Side-chain replacements in a nanobody against phosphoglycerate mutase

Target, phosphoglycerate mutase from Eubacteriales: MKVIFIRHGEPNYTPCDERGFIGHGRALAPLSELGIVQAEKVALNSILSKSEIIVSSPYPRALQTAAIISRETGIKLNVEMDLREWEPDKTFQFKSSEEADTLYQDFCNCKGIYPKDEKRNWEEIDEIIDRINPVIHFYYKERYEKIIVVAHGGIIRRFTGEAKVQYCTPYSINYCGSFECFKWID

Starting nanobody, numbered sequentially rather than by an antibody scheme: QVQLQESGGGLVQAGGSLKLSCTASGLYYDPDVSGWFRQIARKKREFVASISSSGGSKNYLDSVKGRFIISRDDAKNTLYLQMNSLKPEDTAVYYCAAADDDFFPRSSAFYTYWGQGTQVTVSS

Predicted structure:
Amino acid sequence: MKVIFIRHGEPNYTPCDERGFIGHGRALAPLSELGIVQAEKVALNSILSKSEIIVSSPYPRALQTAAIISRETGIKLNVEMDLREWEPDKTFQFKSSEEADTLYQDFCNCKGIYPKDEKRNWEEIDEIIDRINPVIHFYYKERYEKIIVVAHGGIIRRFTGEAKVQYCTPYSINYCGSFECFKWID
Amino acid sequence: QVQLQESGGGLVQAGGSLKLSCTASGLYYDPDVSGWFRQIARKKREFVASISSSGGSKNYLDSVKGRFIISRDDAKNTLYLQMNSLKPEDTAVYYCAAADDDFFPRSSAFYTYWGQGTQVTVSS
Repeated sequence: MKVIFIRHGEPNYTPCDERGFIGHGRALAPLSELGIVQAEKVALNSILSKSEIIVSSPYPRALQTAAIISRETGIKLNVEMDLREWEPDKTFQFKSSEEADTLYQDFCNCKGIYPKDEKRNWEEIDEIIDRINPVIHFYYKERYEKIIVVAHGGIIRRFTGEAKVQYCTPYSINYCGSFECFKWID
Repeated sequence: QVQLQESGGGLVQAGGSLKLSCTASGLYYDPDVSGWFRQIARKKREFVASISSSGGSKNYLDSVKGRFIISRDDAKNTLYLQMNSLKPEDTAVYYCAAADDDFFPRSSAFYTYWGQGTQVTVSS
């Protein structure tokens, strides 16, 4: 099965920032005008030809991107909760940029793996891989030959090995019943 | 090799203005966010301002809001910080930075590339 990974278009966080939305409230952001243009442009990319389904993260920035691609291509759209971005706090309770700094710095210091016999609130790299693989495997078992996956940089880089994942840029990977996944990327 | 270079720092009297510039080399894609941070000796880097790749989303430290203006010139691949009504408290080394993540623009940990810094000194 061919999997075309696409990162969401540029978000517009200004409405959230003006309201003082912090943490997950900031995820309410729509696409920017540029983000909409980026999604419209990638929808016309010939690499998407003969794709059978679009599978999207539930976050508005990804889902709006996927909805634009679906409208432009006529390809059906499904939402998959487990395509969500890396989680800095699995309790969904962080409230400040200082908390996000601390959580991310600890994630980096641990290289995305909990120290022996320790727990953290941030999502491990293996937890990301373990929730994404069943999603992709479902479509493989249903005999899809080509799918589009609209998701996030922290997700896509686990399967592409790209240190930078650009907005609305397609990355083609072959799925033969498993992925060769990337743990820590420096 | 990605390199960011600041210019436009110096000595200025209180109430004065400076314009900082940052140029990028070796970066062959648009970063998600570009920003300015400042550091007083032996303290953590403090967020000052950020701007999205399109220029449509801007963030400011509350103490500089209305005095500082972040901007971009895409034709020159240059980031600016216009600093007006400068105060002695604005005295710091100013760093430009670029991030490959757009969600935490105030968090220095999410910035991948950093400049060498330029000294800004505001005399009373």

Every structure and binding outcome described here was predicted by computation, not measured.

Candidate 1 was F103Y+S107A, both in the nanobody's CDR3. F103 had rested against target Y13, R26 and A27, and S107 had hydrogen-bonded to target D101. The pair was predicted to boost binding and became the working design. Y103 kept a backbone hydrogen bond to target R26, gained a hydrogen bond to target E85 and lay against W86, while A107 stayed beside target D101. The added hydroxyl may have helped anchor the loop, as may a new salt bridge from binder D101 to target R157.

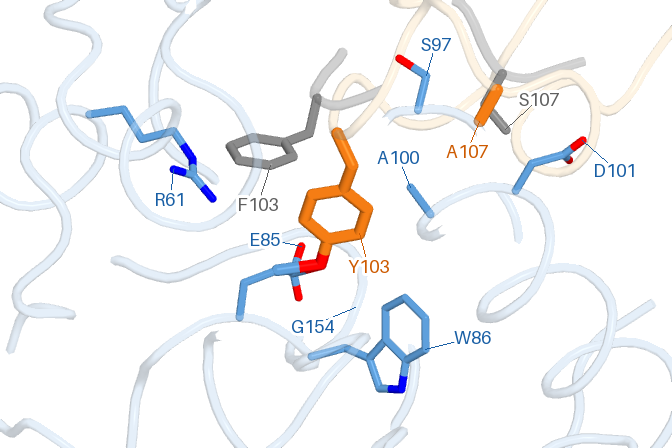
F103Y+S107A near target E85, W86 and D101, with old side chains in gray, new ones in orange and target residues in blue. Only one of the repeated predictions is pictured each time, with dashes for its possible hydrogen bonds; only those that persist from model to model count as bonds in the text.

Candidate 2 tried D102P+F110L in CDR3. D102 had formed a salt bridge with target R7 and a hydrogen bond with Y167, and F110 had contacted target W86 and Y104. The result was a large predicted loss, so the working design stood. The nanobody shifted, leaving P102 against only target Y13 and L110 against target Y104, and binder D32 lost its salt bridges. Proline restricts the backbone and lacks a polar side chain, which probably suited this polar site poorly.

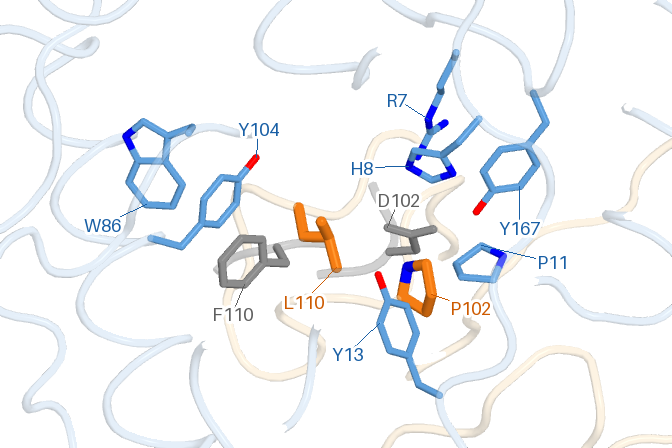
D102P+F110L with target R7, Y13, W86, Y104 and Y167.

Candidate 3 combined S54L+D102L. S54, in CDR2, had hydrogen-bonded to target E10 and touched L34, while D102 had engaged target R7 and Y167. By the model, this candidate was far less likely to bind, and it was dropped. No reliable binding arrangement emerged, so there were no new contacts to examine. Putting leucines in place of small hydrogen-bonding side chains plausibly removed anchors from both loops.

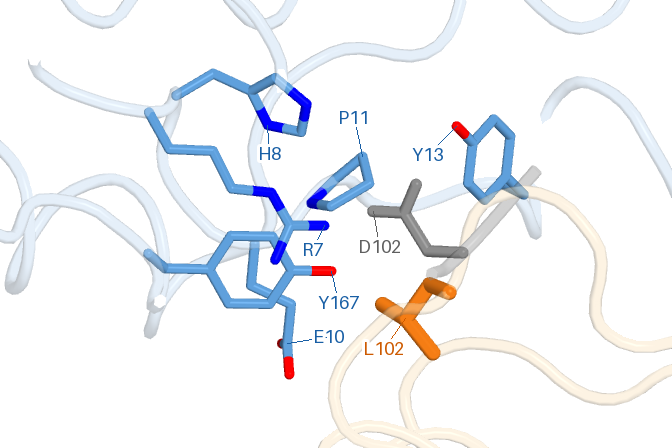
D102L with target R7, P11, Y13 and Y167.

Candidate 4 introduced G56V+F104Y. G56, in CDR2, had only grazed target T14, and F104, in CDR3, had sat against target P88, F94 and A100. The calculation favored the pair, which was carried forward. V56 packed against target N12 and made a backbone hydrogen bond to T14, while binder Y104 moved over to target R26. Valine may have supplied surface that glycine lacked, though its share of the gain could not be separated from the tyrosine's.

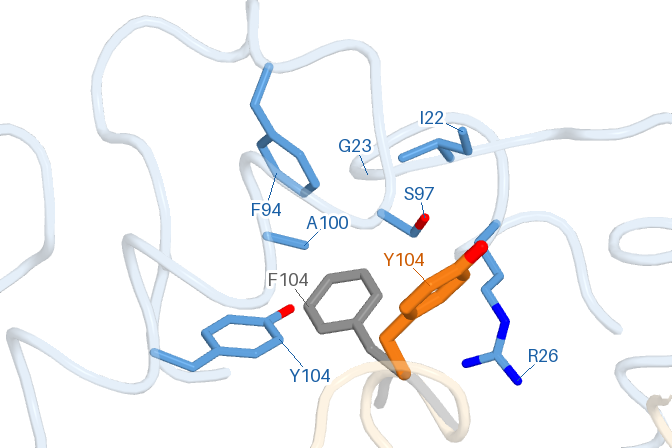
F104Y with target R26, F94, A100 and Y104.

Candidate 5 was S53L+Y103M. S53, in CDR2, had lightly brushed target E10 and Y167, and Y103 had hydrogen-bonded to target R26 and E85. Predicted binding was essentially unchanged, and the working design was retained. L53 reached target L34 and Y167 and made a backbone hydrogen bond to E10. M103 kept the bond to target R26 but not to E85, and the binder lost salt bridges to target R7 and R157. Better packing in CDR2 may have offset these losses in CDR3.

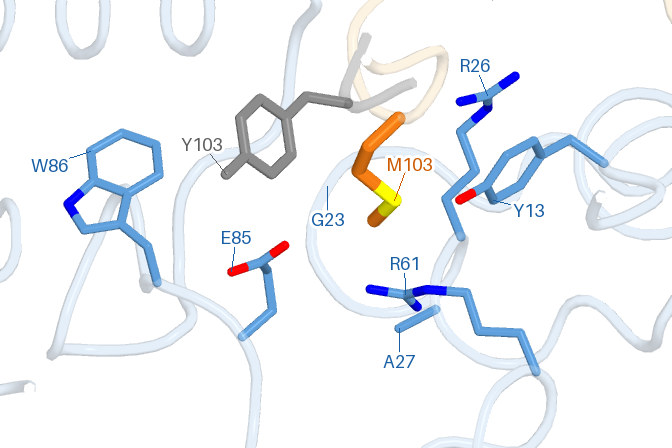
Y103M with target Y13, R26, A27, E85 and W86.

Candidate 6 joined Y29W+D32E+V56T. In CDR1, Y29 had leaned on target K164, and D32 had formed salt bridges with target R7 and K164; V56 had contacted target N12 and T14. These replacements were predicted to diminish binding sharply and were discarded. In the shifted complex, W29 had no stable partner, T56 hydrogen-bonded to target T14, and binder S54 lost its bonds to target E10. E32 sat beside that same E10, suggesting that the longer acid kept its charge but met repulsion instead of a partner.

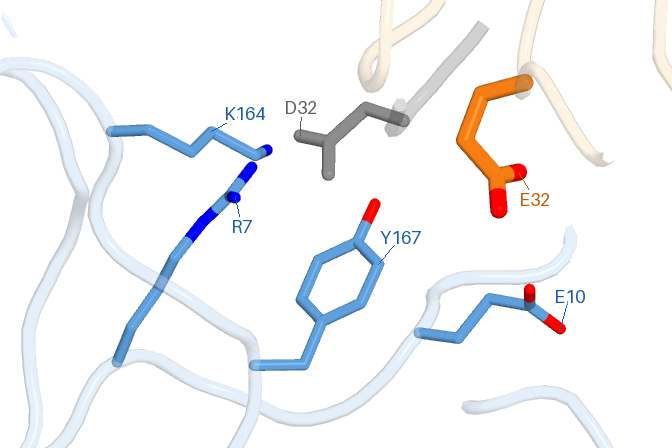
D32E with target R7, E10, K164 and Y167.

Candidate 7 tested S54N+P105V. S54 had bonded to target E10 through both backbone and side chain, whereas P105, in CDR3, had scarcely touched target R26. The calculation strongly disfavored the pair, leaving the working design in place. The nanobody moved, with N54 merely skimming target T14 and V105 skimming target D101. Both leucine and asparagine at position 54 had now accompanied large predicted losses, hinting that this site needed serine's small size as well as its polarity.

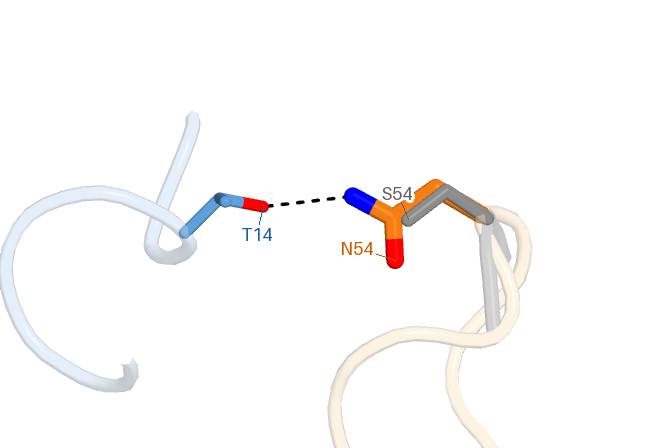
S54N near target T14, with the old binder superimposed on the new pose.

Candidate 8 made Y28L+D100F+F110L. Y28, in CDR1, had no lasting target contact; D100, in CDR3, had touched target K164 and bonded to it through the backbone; and F110 had met target W86 and Y104. A predicted gain made this the working design. L28 remained unengaged, F100 lay against target K164, and L110 retained target Y104. The phenyl ring may have suited the lysine's hydrocarbon stretch, although no replacement was tested alone. Since F110L was tolerated here, D102P looked the likelier problem in candidate 2.

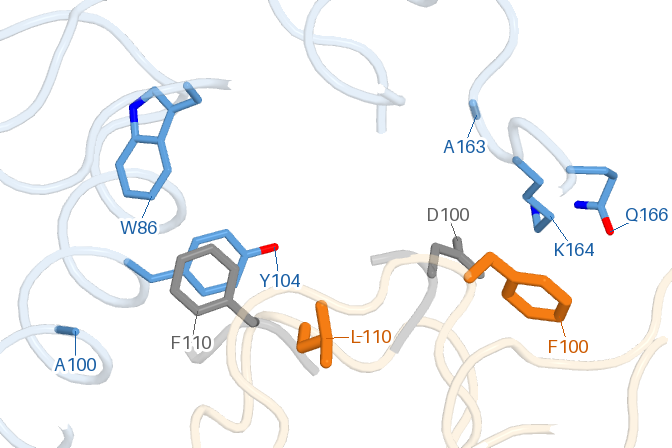
D100F+F110L with target W86, Y104, K164 and Q166.

Candidate 9 was S57P+F100L. S57, in CDR2, had hydrogen-bonded to the backbone of target Y13, and F100 had rested on target K164. The model rated this candidate less likely to bind, and it was set aside. L100 still contacted target K164 and added a backbone bond. P57 touched target N12 but lost the bond to Y13, and binder V56 came away from target N12 and T14. Proline, which cannot donate a hydrogen bond, may have unsettled this stretch of CDR2.

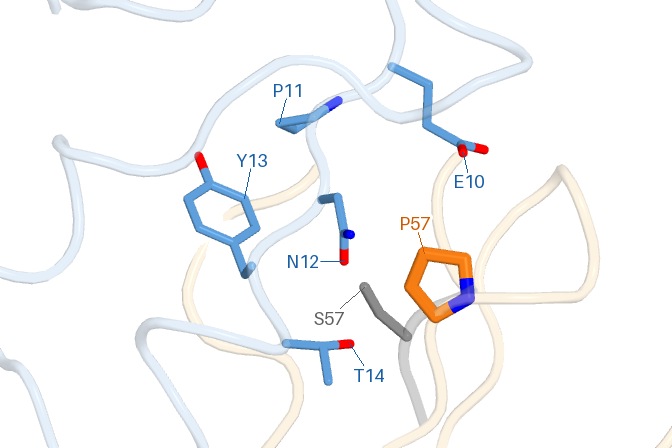
S57P with target N12, Y13 and T14.

Candidate 10 paired V56I+L110R. V56 had contacted target N12 and T14, and L110 had lain against target Y104. A predicted loss followed, and neither replacement was kept. Both new residues preserved the old contacts, which therefore did not explain the result. Elsewhere, binder D101 lost its salt bridge to target R157 and binder Y104 left target D101 and Y104, so CDR3 may have been disturbed indirectly.

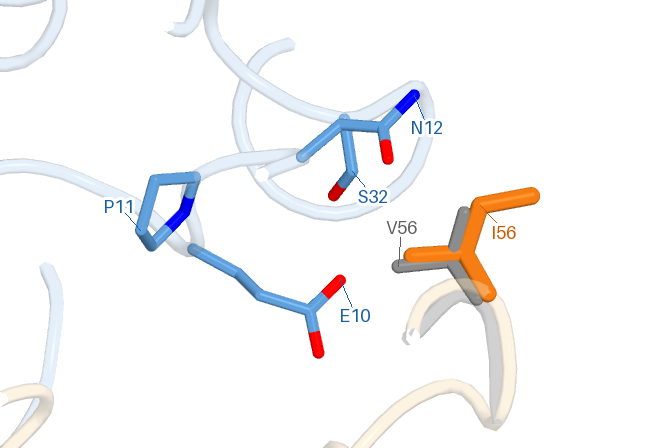
V56I with target E10, P11, N12 and S32.

Candidate 11 tried Y29F+S52D. Y29 had by then settled against target Q166, and S52, in CDR2, had made only glancing contact with target E10. The pair was heavily disfavored by the calculation and was not adopted. The nanobody shifted, neither new residue held a target contact, and binder S54 lost its grip on target E10 and L34. Repulsion between the new aspartate and target E10 was a plausible cause, though the missing tyrosine hydroxyl could also have mattered.

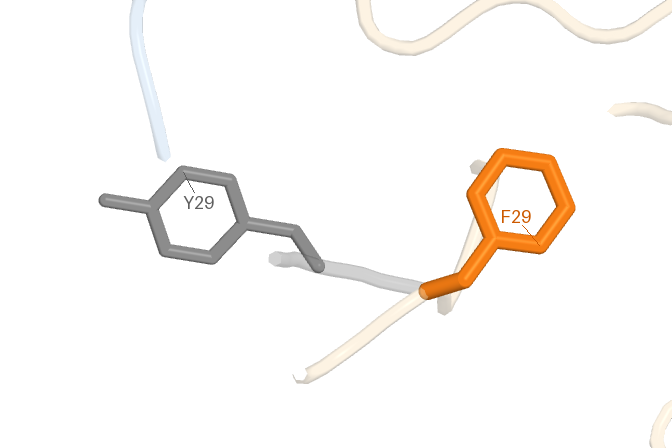
Y29F, with the old binder superimposed on the new pose and no target residue near enough to draw.

Candidate 12 introduced S53R+S57D. S53 had barely reached target E10 and L34, and S57 had bonded to the backbone of target Y13. The model found this candidate more likely to bind, and it became the working design. R53 packed against target L34 and Y167 and made a backbone bond to E10, much as leucine had. D57 hydrogen-bonded to target Y13 and T14, despite the like charge of target D17 nearby. These bonds probably helped, along with a new salt bridge from binder R106 to target E98.

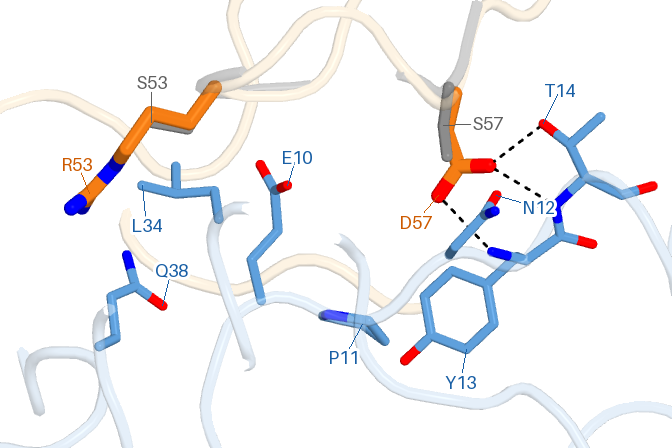
S53R+S57D with target E10, N12, Y13, T14 and L34.

Candidate 13 was D102S+P105V. D102 had formed a salt bridge with target R7 and hydrogen bonds with Y13 and Y167, while P105 had grazed target D101. The calculation showed no clear preference, so the working design stayed. S102 kept only the bond to target Y167, and V105 remained marginal. A small polar residue apparently sufficed at position 102, even without a charge. The tolerance of P105V also pointed to S54N as the likelier cause of candidate 7's predicted loss.

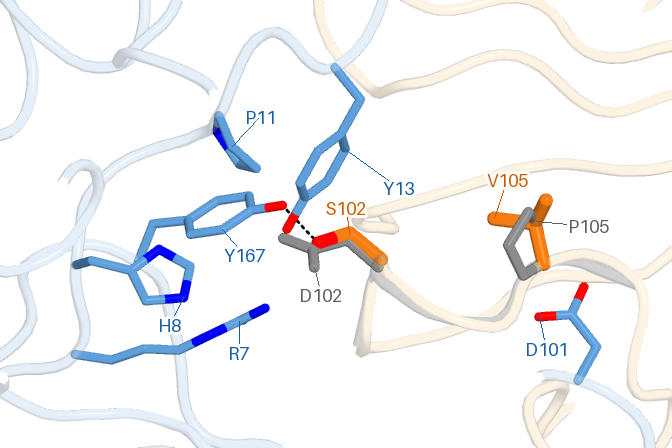
D102S+P105V with target R7, Y13, D101 and Y167.

Candidate 14 combined D57F+R106N. D57 had hydrogen-bonded to target Y13 and T14, and R106, in CDR3, had formed salt bridges with target E98 and D101. The replacements were predicted to diminish binding and were left behind. F57 lay against target E10, N12 and S32, binder V56 lost its contacts, and N106 engaged only target S97. The new packing seemingly could not repay the lost hydrogen bonds and charge pairing.

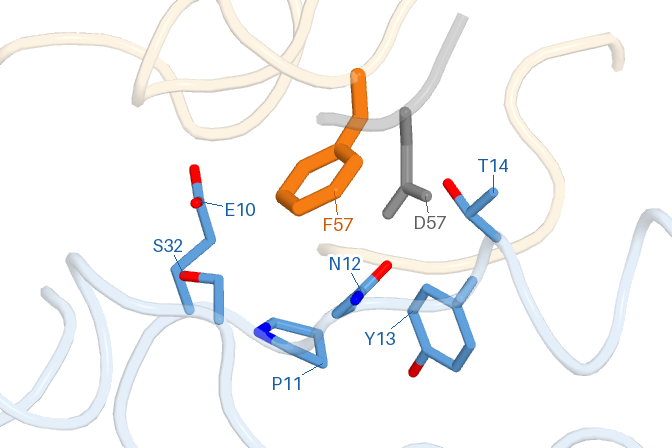
D57F with target E10, N12, Y13, T14 and S32.

Candidate 15 tested R53K+F100L. R53 had contacted target E10, L34 and Y167, and F100 had lain against target K164. The outcome was a predicted loss, and the working design was unchanged. K53 kept only target Y167, while L100 again packed against and bonded to target K164. Positive charge alone was apparently not enough at position 53, but F100L had also appeared in candidate 9 and may have contributed to both losses.

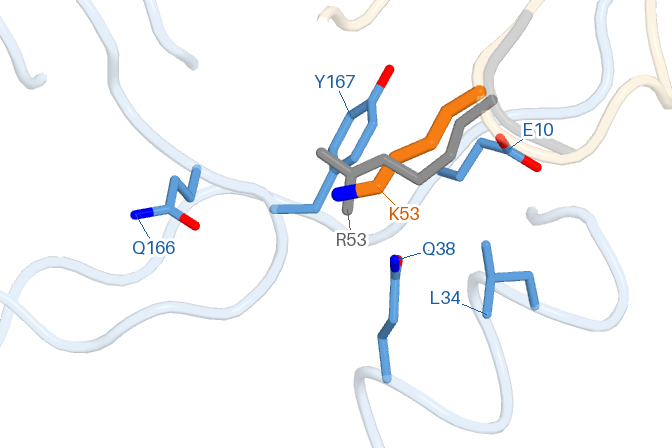
R53K with target E10, L34 and Y167.

Candidate 12 was the best design overall and, by the model, far more likely to bind than the starting nanobody, with a confidently predicted interface. It carried Y28L+S53R+G56V+S57D+D100F+F103Y+F104Y+S107A+F110L.

Final sequence: QVQLQESGGGLVQAGGSLKLSCTASGLLYDPDVSGWFRQIARKKREFVASISRSGVDKNYLDSVKGRFIISRDDAKNTLYLQMNSLKPEDTAVYYCAAAFDDYYPRASALYTYWGQGTQVTVSS

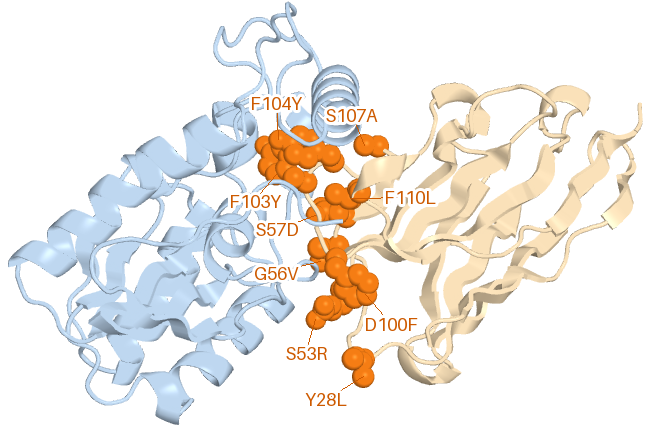
The final complex, with the target in pale blue, the binder in pale orange and side chains that differ from the start as orange spheres.

For this target, the predictions favored a CDR2 fitted closely along target E10 to T14. That meant a small hydroxyl at binder position 54, valine at 56, a hydrogen-bonding side chain such as aspartate at 57, and a residue at 53, such as arginine, able to reach target L34 and Y167. They also favored keeping binder Y29 and the short acid D32, which paired with target R7.

In CDR3, the favored design placed binder D101 against target R7 and R157, a small polar residue at 102 bonded to target Y167, and binder R106 against target E98 and D101. Aromatic rings at binder positions 100, 103 and 104 and leucine at 110 provided packing around target K164, R26, W86 and Y104.

The predictions argued against new acidic groups close to target E10, larger residues at binder position 54, proline or bulky nonpolar residues at 57 and 102, and giving up the charge at 106. Because every candidate carried several replacements, these preferences for individual positions remained inferences.